# A nanobody on the helices and strands of an OmpA-like domain

The surface this nanobody covers belongs to an OmpA-like domain-containing protein from Cyanophyceae. It combines helix faces and neighbouring strands, mixing hydrophobic side chains with several acidic ones.

Target sequence: MAKKIEENFNKYDIDTVVVVGQTDGQSVGNRVSNLDKTLEKSATGNLPISKLTPGSNADLGLIRALAVVKELQRIFADNNPVETLDAQKSFRAYSAGQLTLPNGTFAEPNPKPDAQRRRIEIRFTKTRKTITAE

Starting nanobody: EVQLVESGGGLVQAGGSLRLSCAASGSTFIRLLRRWYRQAPGKQRELVASIINRSRTNYVDSVKGRFTISRDNAENTLYLQMNSLKPEDTAVYYCWDLDVSDPPKTYWGQGTQVTVSS

Structure prediction before any mutation:
């Protein structure tokens, strides 16, 4: 895996980091999501990650990935306007929620806590054109 | 153990050239973003140049057209070609790496002195 990633990095001009948040199957409980009102404000503005409330493991995975992306963007930008624009283009935050195991296969339902599943996956890729299916 | 070691600094007359190298060792992480910084006496450390992978580069305005950042991924080496040097370029030059992880980690070299005389 690491050798293949390094080979692709060297062969192609990789320019993007994709951060995928992963959870276990434990329910987030009875919390009500506020992401419809808060997600963009945190992603593009100054709203702290601590103000985001997940309503599902999909939400929780996204919040965790966004926290990593915001920290990477801060380091990348280094208070430089040109670097700030590149930082916005260089990172993506996604969530897999409780969908996948560390080996990449789909998880069976399992509400037990599992620290090995609660992780951040980091992928290096090149920006590709989008194909819209309608 | 990640180590970054700069070399190629020295004393040079204004208008001259130097090539800085930064060798990286003790690391297996992918180095998407690499940078050169410099710090002149009595001043804060400033960004000089950055490179994403092999070709997407940025420079501070004062060195644009004179300095070229490049890298050799097979040798884990970062370069700074400095041409048309001016006394204002006198500083300690530092190489910098970012390990994209959770939490992210940054690494600095020890620095190499560049002195440009009139």
């Amino acid at each position: 895996m690491a050798k293949k990633i390094e080979e692709n990095f060297n062969k192609y001009d990789i320019d993007t980091v994709v951060v995928v948040g992963q959870t276990d199957g434990q329910s987030v409980g009875n919390r009500v999501s506020n992401l419809d009102k808060t997600l963009e404000k945190s992603a593009t503005g100054n709203l702290p990650i601590s103000k985001l409330t997940p309503g599902s493991n999909a939400d929780l995975g996204l919040i965790r990935a966004l926290a990593v992306v915001k920290e990477l963007q801060r380091i990348f930008a280094d208070n430089n306007p040109v670097e700030t624009l590149d930082a916005q283009k260089s990172f993506r935050a996604y969530s897999a929620g409780q969908l996948t195991l560390p080996n990449g296969t789909f998880a069976e339902p399992n509400p037990k806590p599992d620290a090995q599943r609660r992780r951040i996956e980091i992928r290096f890729t090149k920006t590709r054109k989008t194909i819209t299916a309608e | 153990e990640v180590q970054l070691v700069e070399s190629g600094g020295g004393l040079v007359q204004a208008g001259g050239s130097l090539r800085l190298s930064c060798a990286a060792s003790g690391s297996t992480f992918i180095r998407l973003l690499r940078r050169w910084y410099r710090q002149a006496p009595g001043k804060q450390r400033e960004l000089v140049a950055s490179i994403i992978n092999r070709s997407r580069t940025n420079y501070v305005d004062s060195v644009k057209g004179r300095f070229t950042i490049s890298r050799d991924n097979a040798e884990n080496t970062l370069y700074l070609q400095m041409n048309s040097l001016k006394p204002e370029d006198t500083a300690v030059y530092y190489c910098w790496d970012l390990d994209v992880s959770d939490p992210p980690k940054t690494y600095w070299g020890q620095g190499t002195q560049v002195t440009v005389s009139s």

Numbering runs sequentially along each chain, without an antibody numbering scheme. All structures and binding effects here come from computation rather than experiment.

At the outset, CDR1 lies against the target's F9 and F76, CDR2 runs past its D13, D15, E83 and D86, and CDR3 reaches its V68, L72 and I75. Each mutant carries one substitution in the nanobody and is compared with the current lead, initially the starting sequence.

## CDR1 and CDR2 at F76 and the D13 loop

The L33→F mutant, in CDR1, looks like a better predicted binder than the starting sequence. Leucine contacts only the target's F76, whereas phenylalanine keeps that partner and also reaches V17, S90 and F91. The larger ring probably fills a mostly hydrophobic recess that leucine leaves partly empty. This mutant becomes the current lead.

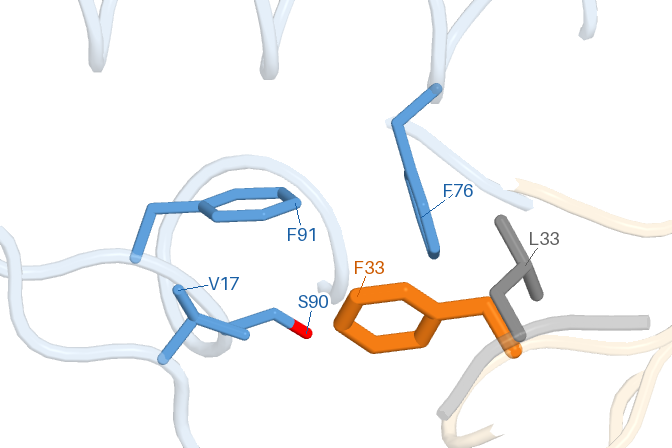
L33→F with target residues V17, F76, S90 and F91, showing the old side chain in gray, the new one in orange and the target's residues in blue. The close-ups each come from a single predicted structure, whose polar contacts are dashed; some don't hold up in repeat predictions, and the text doesn't count them.

Assessed next, N53→G in CDR2 is predicted to underperform the current lead. The asparagine rests against the target's F9 and I14 and hydrogen-bonds to the I14 backbone, while glycine only grazes this region. The salt bridge from binder R56 to target D15 also disappears, suggesting that the asparagine helps seat the whole loop.

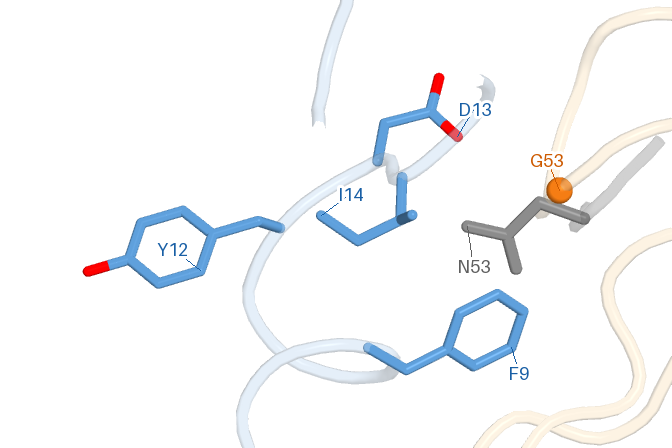
N53→G with target residues F9, Y12, D13 and I14.

With R35→L in CDR1, the target is engaged less well in the model. Arginine hydrogen-bonds to the backbone of target F76 and forms a salt bridge with E83. Leucine can do neither, and instead meets the target's I75 as the nanobody takes up another orientation. Those polar links plausibly help fix where the binder sits.

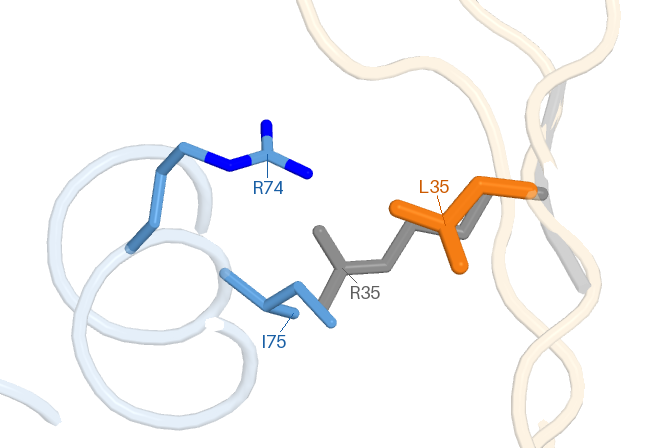
R35→L with target residues R74 and I75, the old binder superimposed on the new pose.

Upon S55→N in CDR2, the complex is predicted to form about as readily as before. Serine's hydrogen bond to the target's D13 gives way to a marginal contact, so that bond seems to contribute little. The current lead keeps its serine.

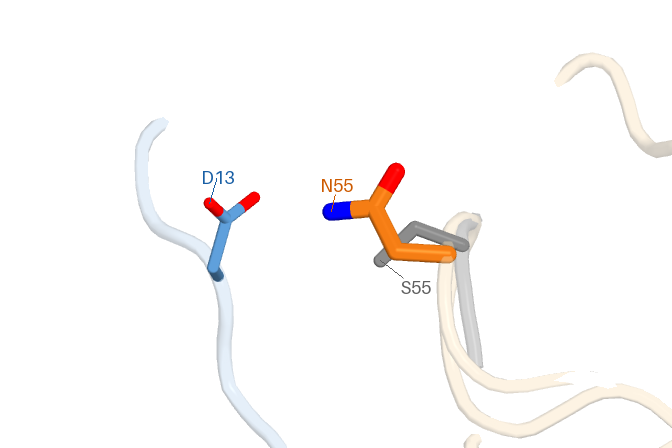
S55→N with target residue D13.

## CDR2 between D15 and D86

The I52→H mutant looks like a weaker binder in the prediction. Isoleucine lies against the target's D15 and D86, but histidine only brushes S90, and the salt bridge from binder R56 to target D15 is lost. Despite the acidic surroundings, a branched aliphatic chain apparently fits here better than a flat, polar ring.

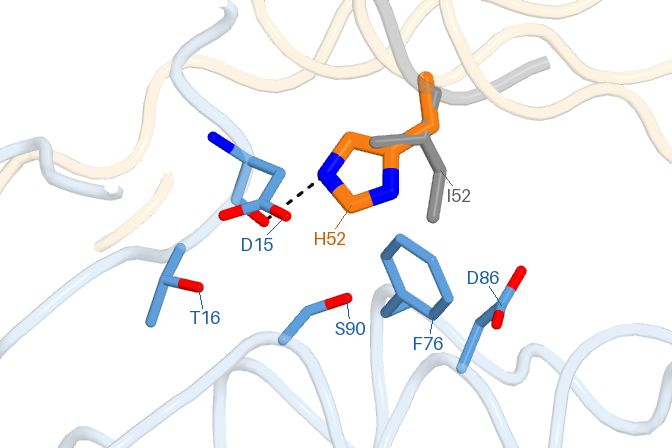
I52→H with target residues D15, T16, F76, D86 and S90.

R56→I is computed to underperform the current lead. The arginine forms salt bridges with the target's D15 and D86 and hydrogen-bonds to S90. Isoleucine offers neither charge nor a donor, and the nanobody docks differently, bringing this residue against M1 and K4 at the target's N-terminus.

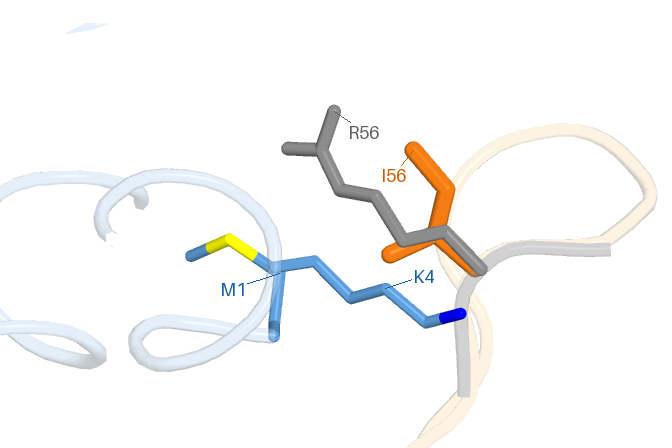
R56→I with target residues M1 and K4, the old binder superimposed on the new pose.

With R56→Y in place, predicted engagement is also poorer. Again the salt bridges go, the binder shifts, and the new side chain lands on the target's M1 and K4. Tyrosine is long and can donate a hydrogen bond, so the likely missing ingredient in both mutants is positive charge between the aspartates.

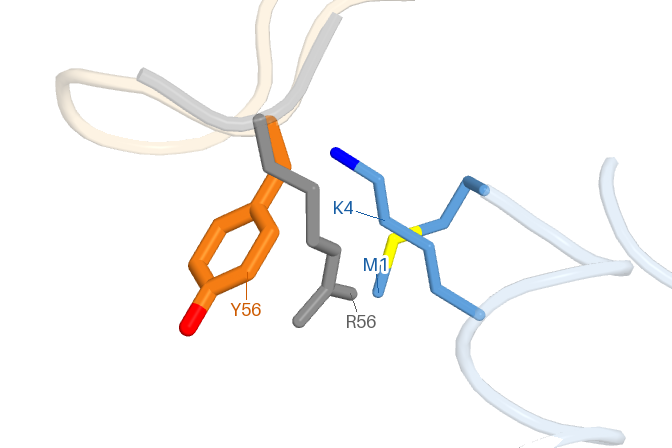
R56→Y with target residues M1 and K4, the old binder superimposed on the new pose.

## The hydrophobic surface from I120 to F9

Upon D102→L in CDR3, the modelled complex forms about as readily as the current lead's. Aspartate only skims the target's V68 and I120. Leucine makes firmer contact with I120, but binder P104 loses contact with target E71. Added hydrophobicity brings no evident net gain, and the substitution is not kept.

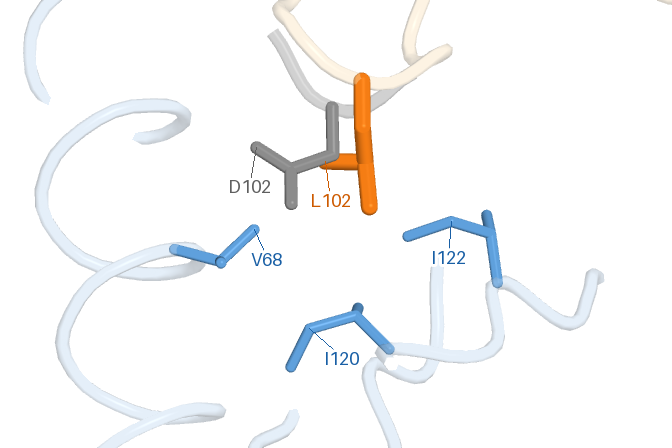
D102→L with target residues V68, I120 and I122.

The L32→Y mutant, in CDR1, looks like a far worse binder by prediction. Leucine nestles among the target's F9, I14, D15 and F124. Tyrosine keeps only F124 of these and picks up I122, while binder R35 and L47 lose their packing against target E83. The ring is probably too large for this niche, disturbing the fit well beyond it.

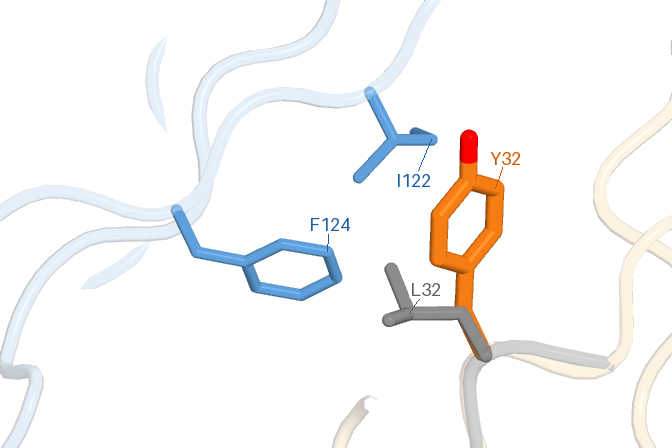
L32→Y with target residues I122 and F124, the old binder superimposed on the new pose.

Next door, R31→N is predicted to underperform the current lead. Either side chain only grazes the target's F9, so direct contacts do not explain the result. The effect may travel through the loops, since binder I30 and L32 lose contact with target F124, and binder N53 with target F9.

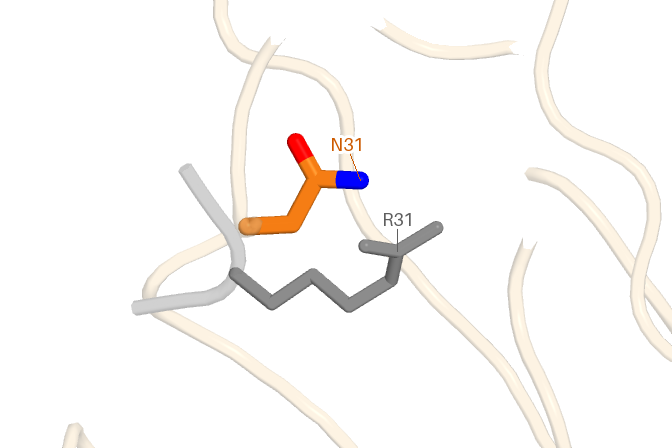
R31→N, with no target residue near enough to draw.

With R54→Y in CDR2, the target is engaged less well in the model. Arginine hydrogen-bonds to the backbone of target N10 and Y12, whereas tyrosine retains only packing against N10. Binder N58 also loses hydrogen bonds to target V82 and E83. A long, flexible, basic chain may suit this edge better than a rigid ring.

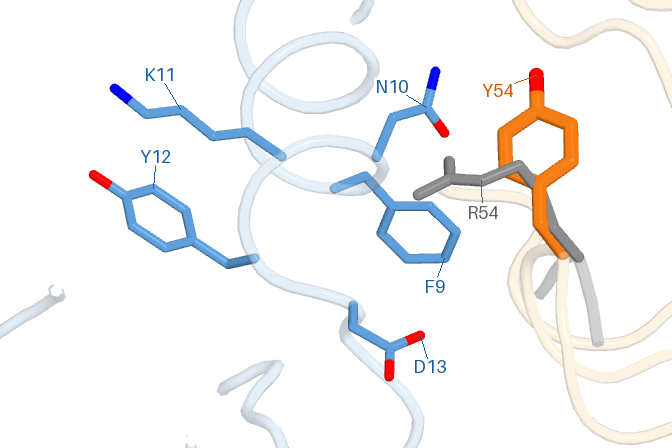
R54→Y with target residues F9, N10, K11, Y12 and D13.

## CDR3 and CDR1 along V68, F76 and E83

Upon D102→Q, the complex is predicted to form more readily. Where aspartate hovers near the target's V68 and I120, glutamine settles against V68. Binder L98 also gains contact with target F76, though a few contacts elsewhere lapse. Removing the charge is unlikely to be the whole explanation, because leucine does that without benefit. Glutamine's reach toward V68 may be the difference. This mutant, carrying F33 and Q102, becomes the current lead.

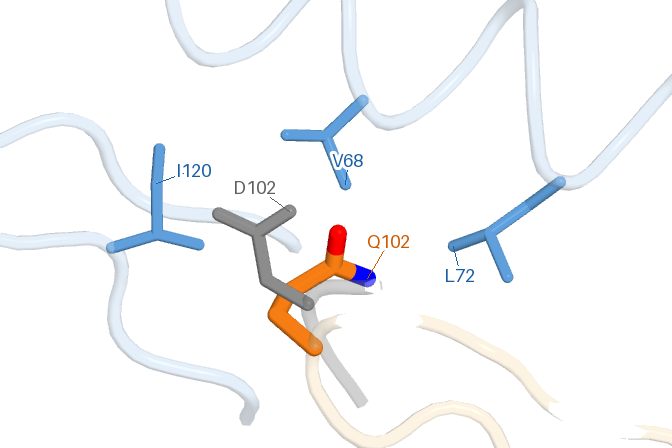
D102→Q with target residues V68, L72 and I120.

The R35→F mutant looks like a much weaker predicted binder. The ring lies against target F76 but gives up arginine's hydrogen bond to that residue's backbone and its salt bridge with E83. Binder Y37 also trades its hydrogen bond with target D78 for one to the N79 backbone. As with leucine, nonpolar contact seems a poor replacement for the charged link.

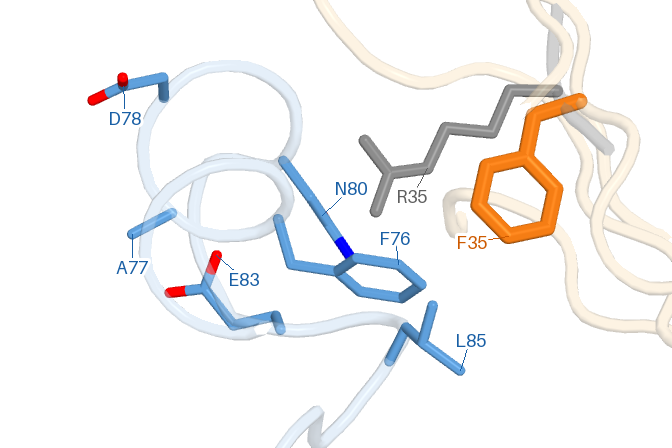
R35→F with target residues F76, A77, D78, N80, E83 and L85.

P103→L in CDR3 is computed to fall far short of the current lead. Neither residue touches the target persistently, yet both neighbours are affected: binder Q102 loses target V68, and binder P104 loses target I75. Proline restricts the backbone, and here it probably holds the loop in a shape that presents those side chains to the helix.

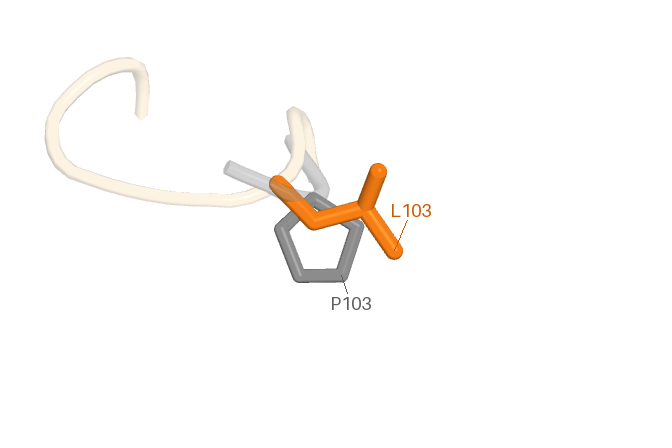
P103→L, with no target residue near enough to draw.

With R35→K in place, predicted engagement is better than for the current lead. Lysine preserves both the hydrogen bond to the target's F76 backbone and the salt bridge with E83, while its chain lies against F76 rather than E83. Binder I52 also gains contact with target F76, although binder N53 and S55 lose their hydrogen bonds to target D13. The slimmer cation may allow closer packing around F76 while supplying the charge that leucine and phenylalanine lack. K35 joins F33 and Q102 in the current lead.

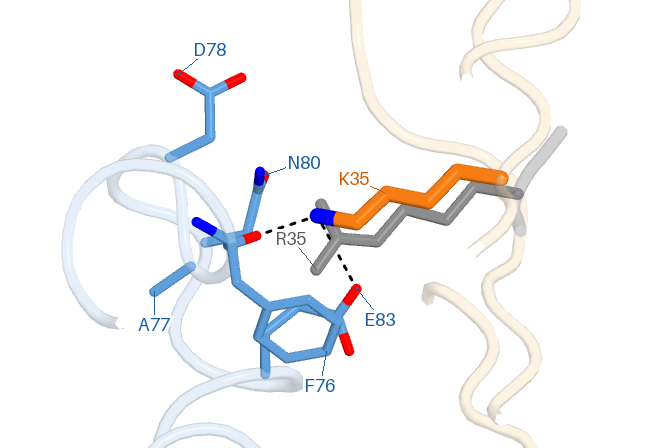
R35→K with target residues F76, A77, D78, N80 and E83.

## The periphery of CDR2

Upon Y59→I, the complex is expected to form about as readily as before. Tyrosine only brushes the target's V82, and isoleucine has no lasting partner, consistent with a position at the fringe of the interface. The tyrosine stays.

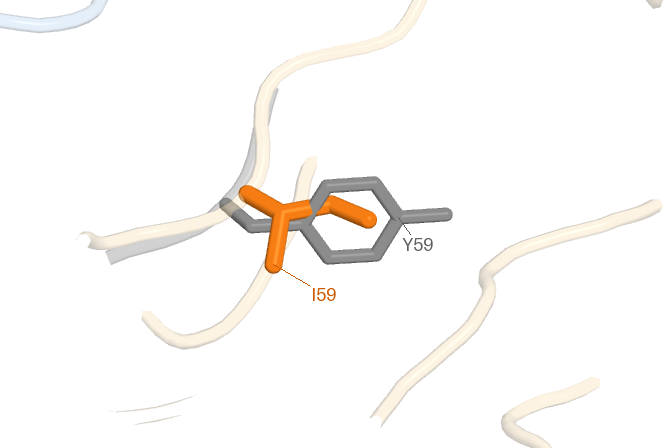
Y59→I, with no target residue near enough to draw.

The R54→K mutant looks neither better nor worse in the prediction. In the current lead, arginine now makes only glancing contact with the target's N10, K11 and D13, and lysine is similarly loose near N10 and D13. Its backbone hydrogen bonds in the earlier lead therefore seem dispensable. Charge or flexibility, which lysine shares and tyrosine lacks, may matter more. The arginine is retained.

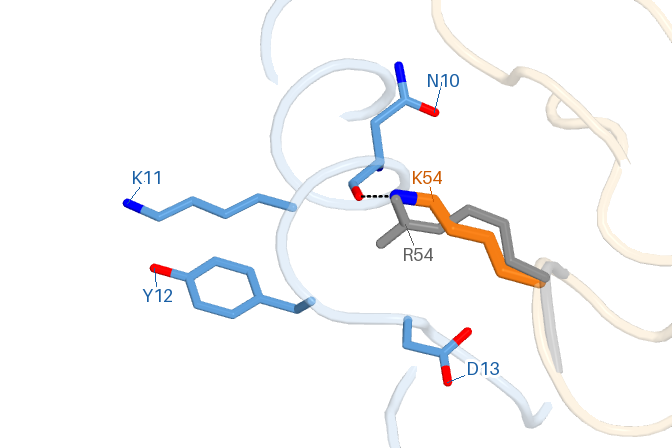
R54→K with target residues N10, K11, Y12 and D13.

## What the surface asks of a binder

The best design combines L33→F, D102→Q and R35→K. It is predicted to bind far better than the starting nanobody, and its interface is modelled with confidence.

Final nanobody: EVQLVESGGGLVQAGGSLRLSCAASGSTFIRLFRKWYRQAPGKQRELVASIINRSRTNYVDSVKGRFTISRDNAENTLYLQMNSLKPEDTAVYYCWDLDVSQPPKTYWGQGTQVTVSS

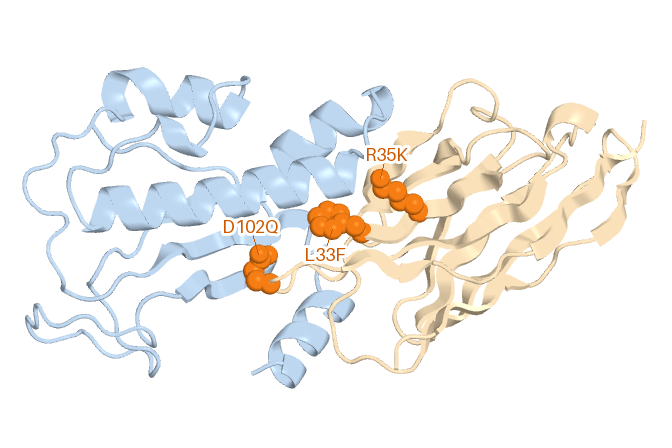
The final complex, with the target in pale blue, the binder in pale orange and side chains that differ from the start as orange spheres.

The predictions favor hydrophobic side chains sized to their sites. Binder position 33 benefits from phenylalanine among the target's V17, F76 and F91, whereas position 32 prefers leucine beside target F9, and position 52 prefers isoleucine between target D15, F76 and D86. In CDR3, glutamine at 102 against target V68 is favored over aspartate or leucine. Binder I30, L98, V100 and P104 complete the hydrophobic contact, though none is varied here.

They also favor positive charges facing the target's acids: lysine at binder position 35 for E83 and the F76 backbone, and arginine at 56 for D15 and D86. Asparagine at 53 supplies hydrogen bonds to the backbone of the target's Y12–I14 loop. Positions 55 and 59 tolerate the substitutions tried, and 54 accepts either arginine or lysine.

By these predictions, the things to avoid are uncharged replacements at binder positions 35 and 56, bulky rings at 32, 52 and 54, and glycine at 53. The binder's R31 and especially P103 are also worth keeping, since a residue with little direct contact may still position the ones that carry the interface.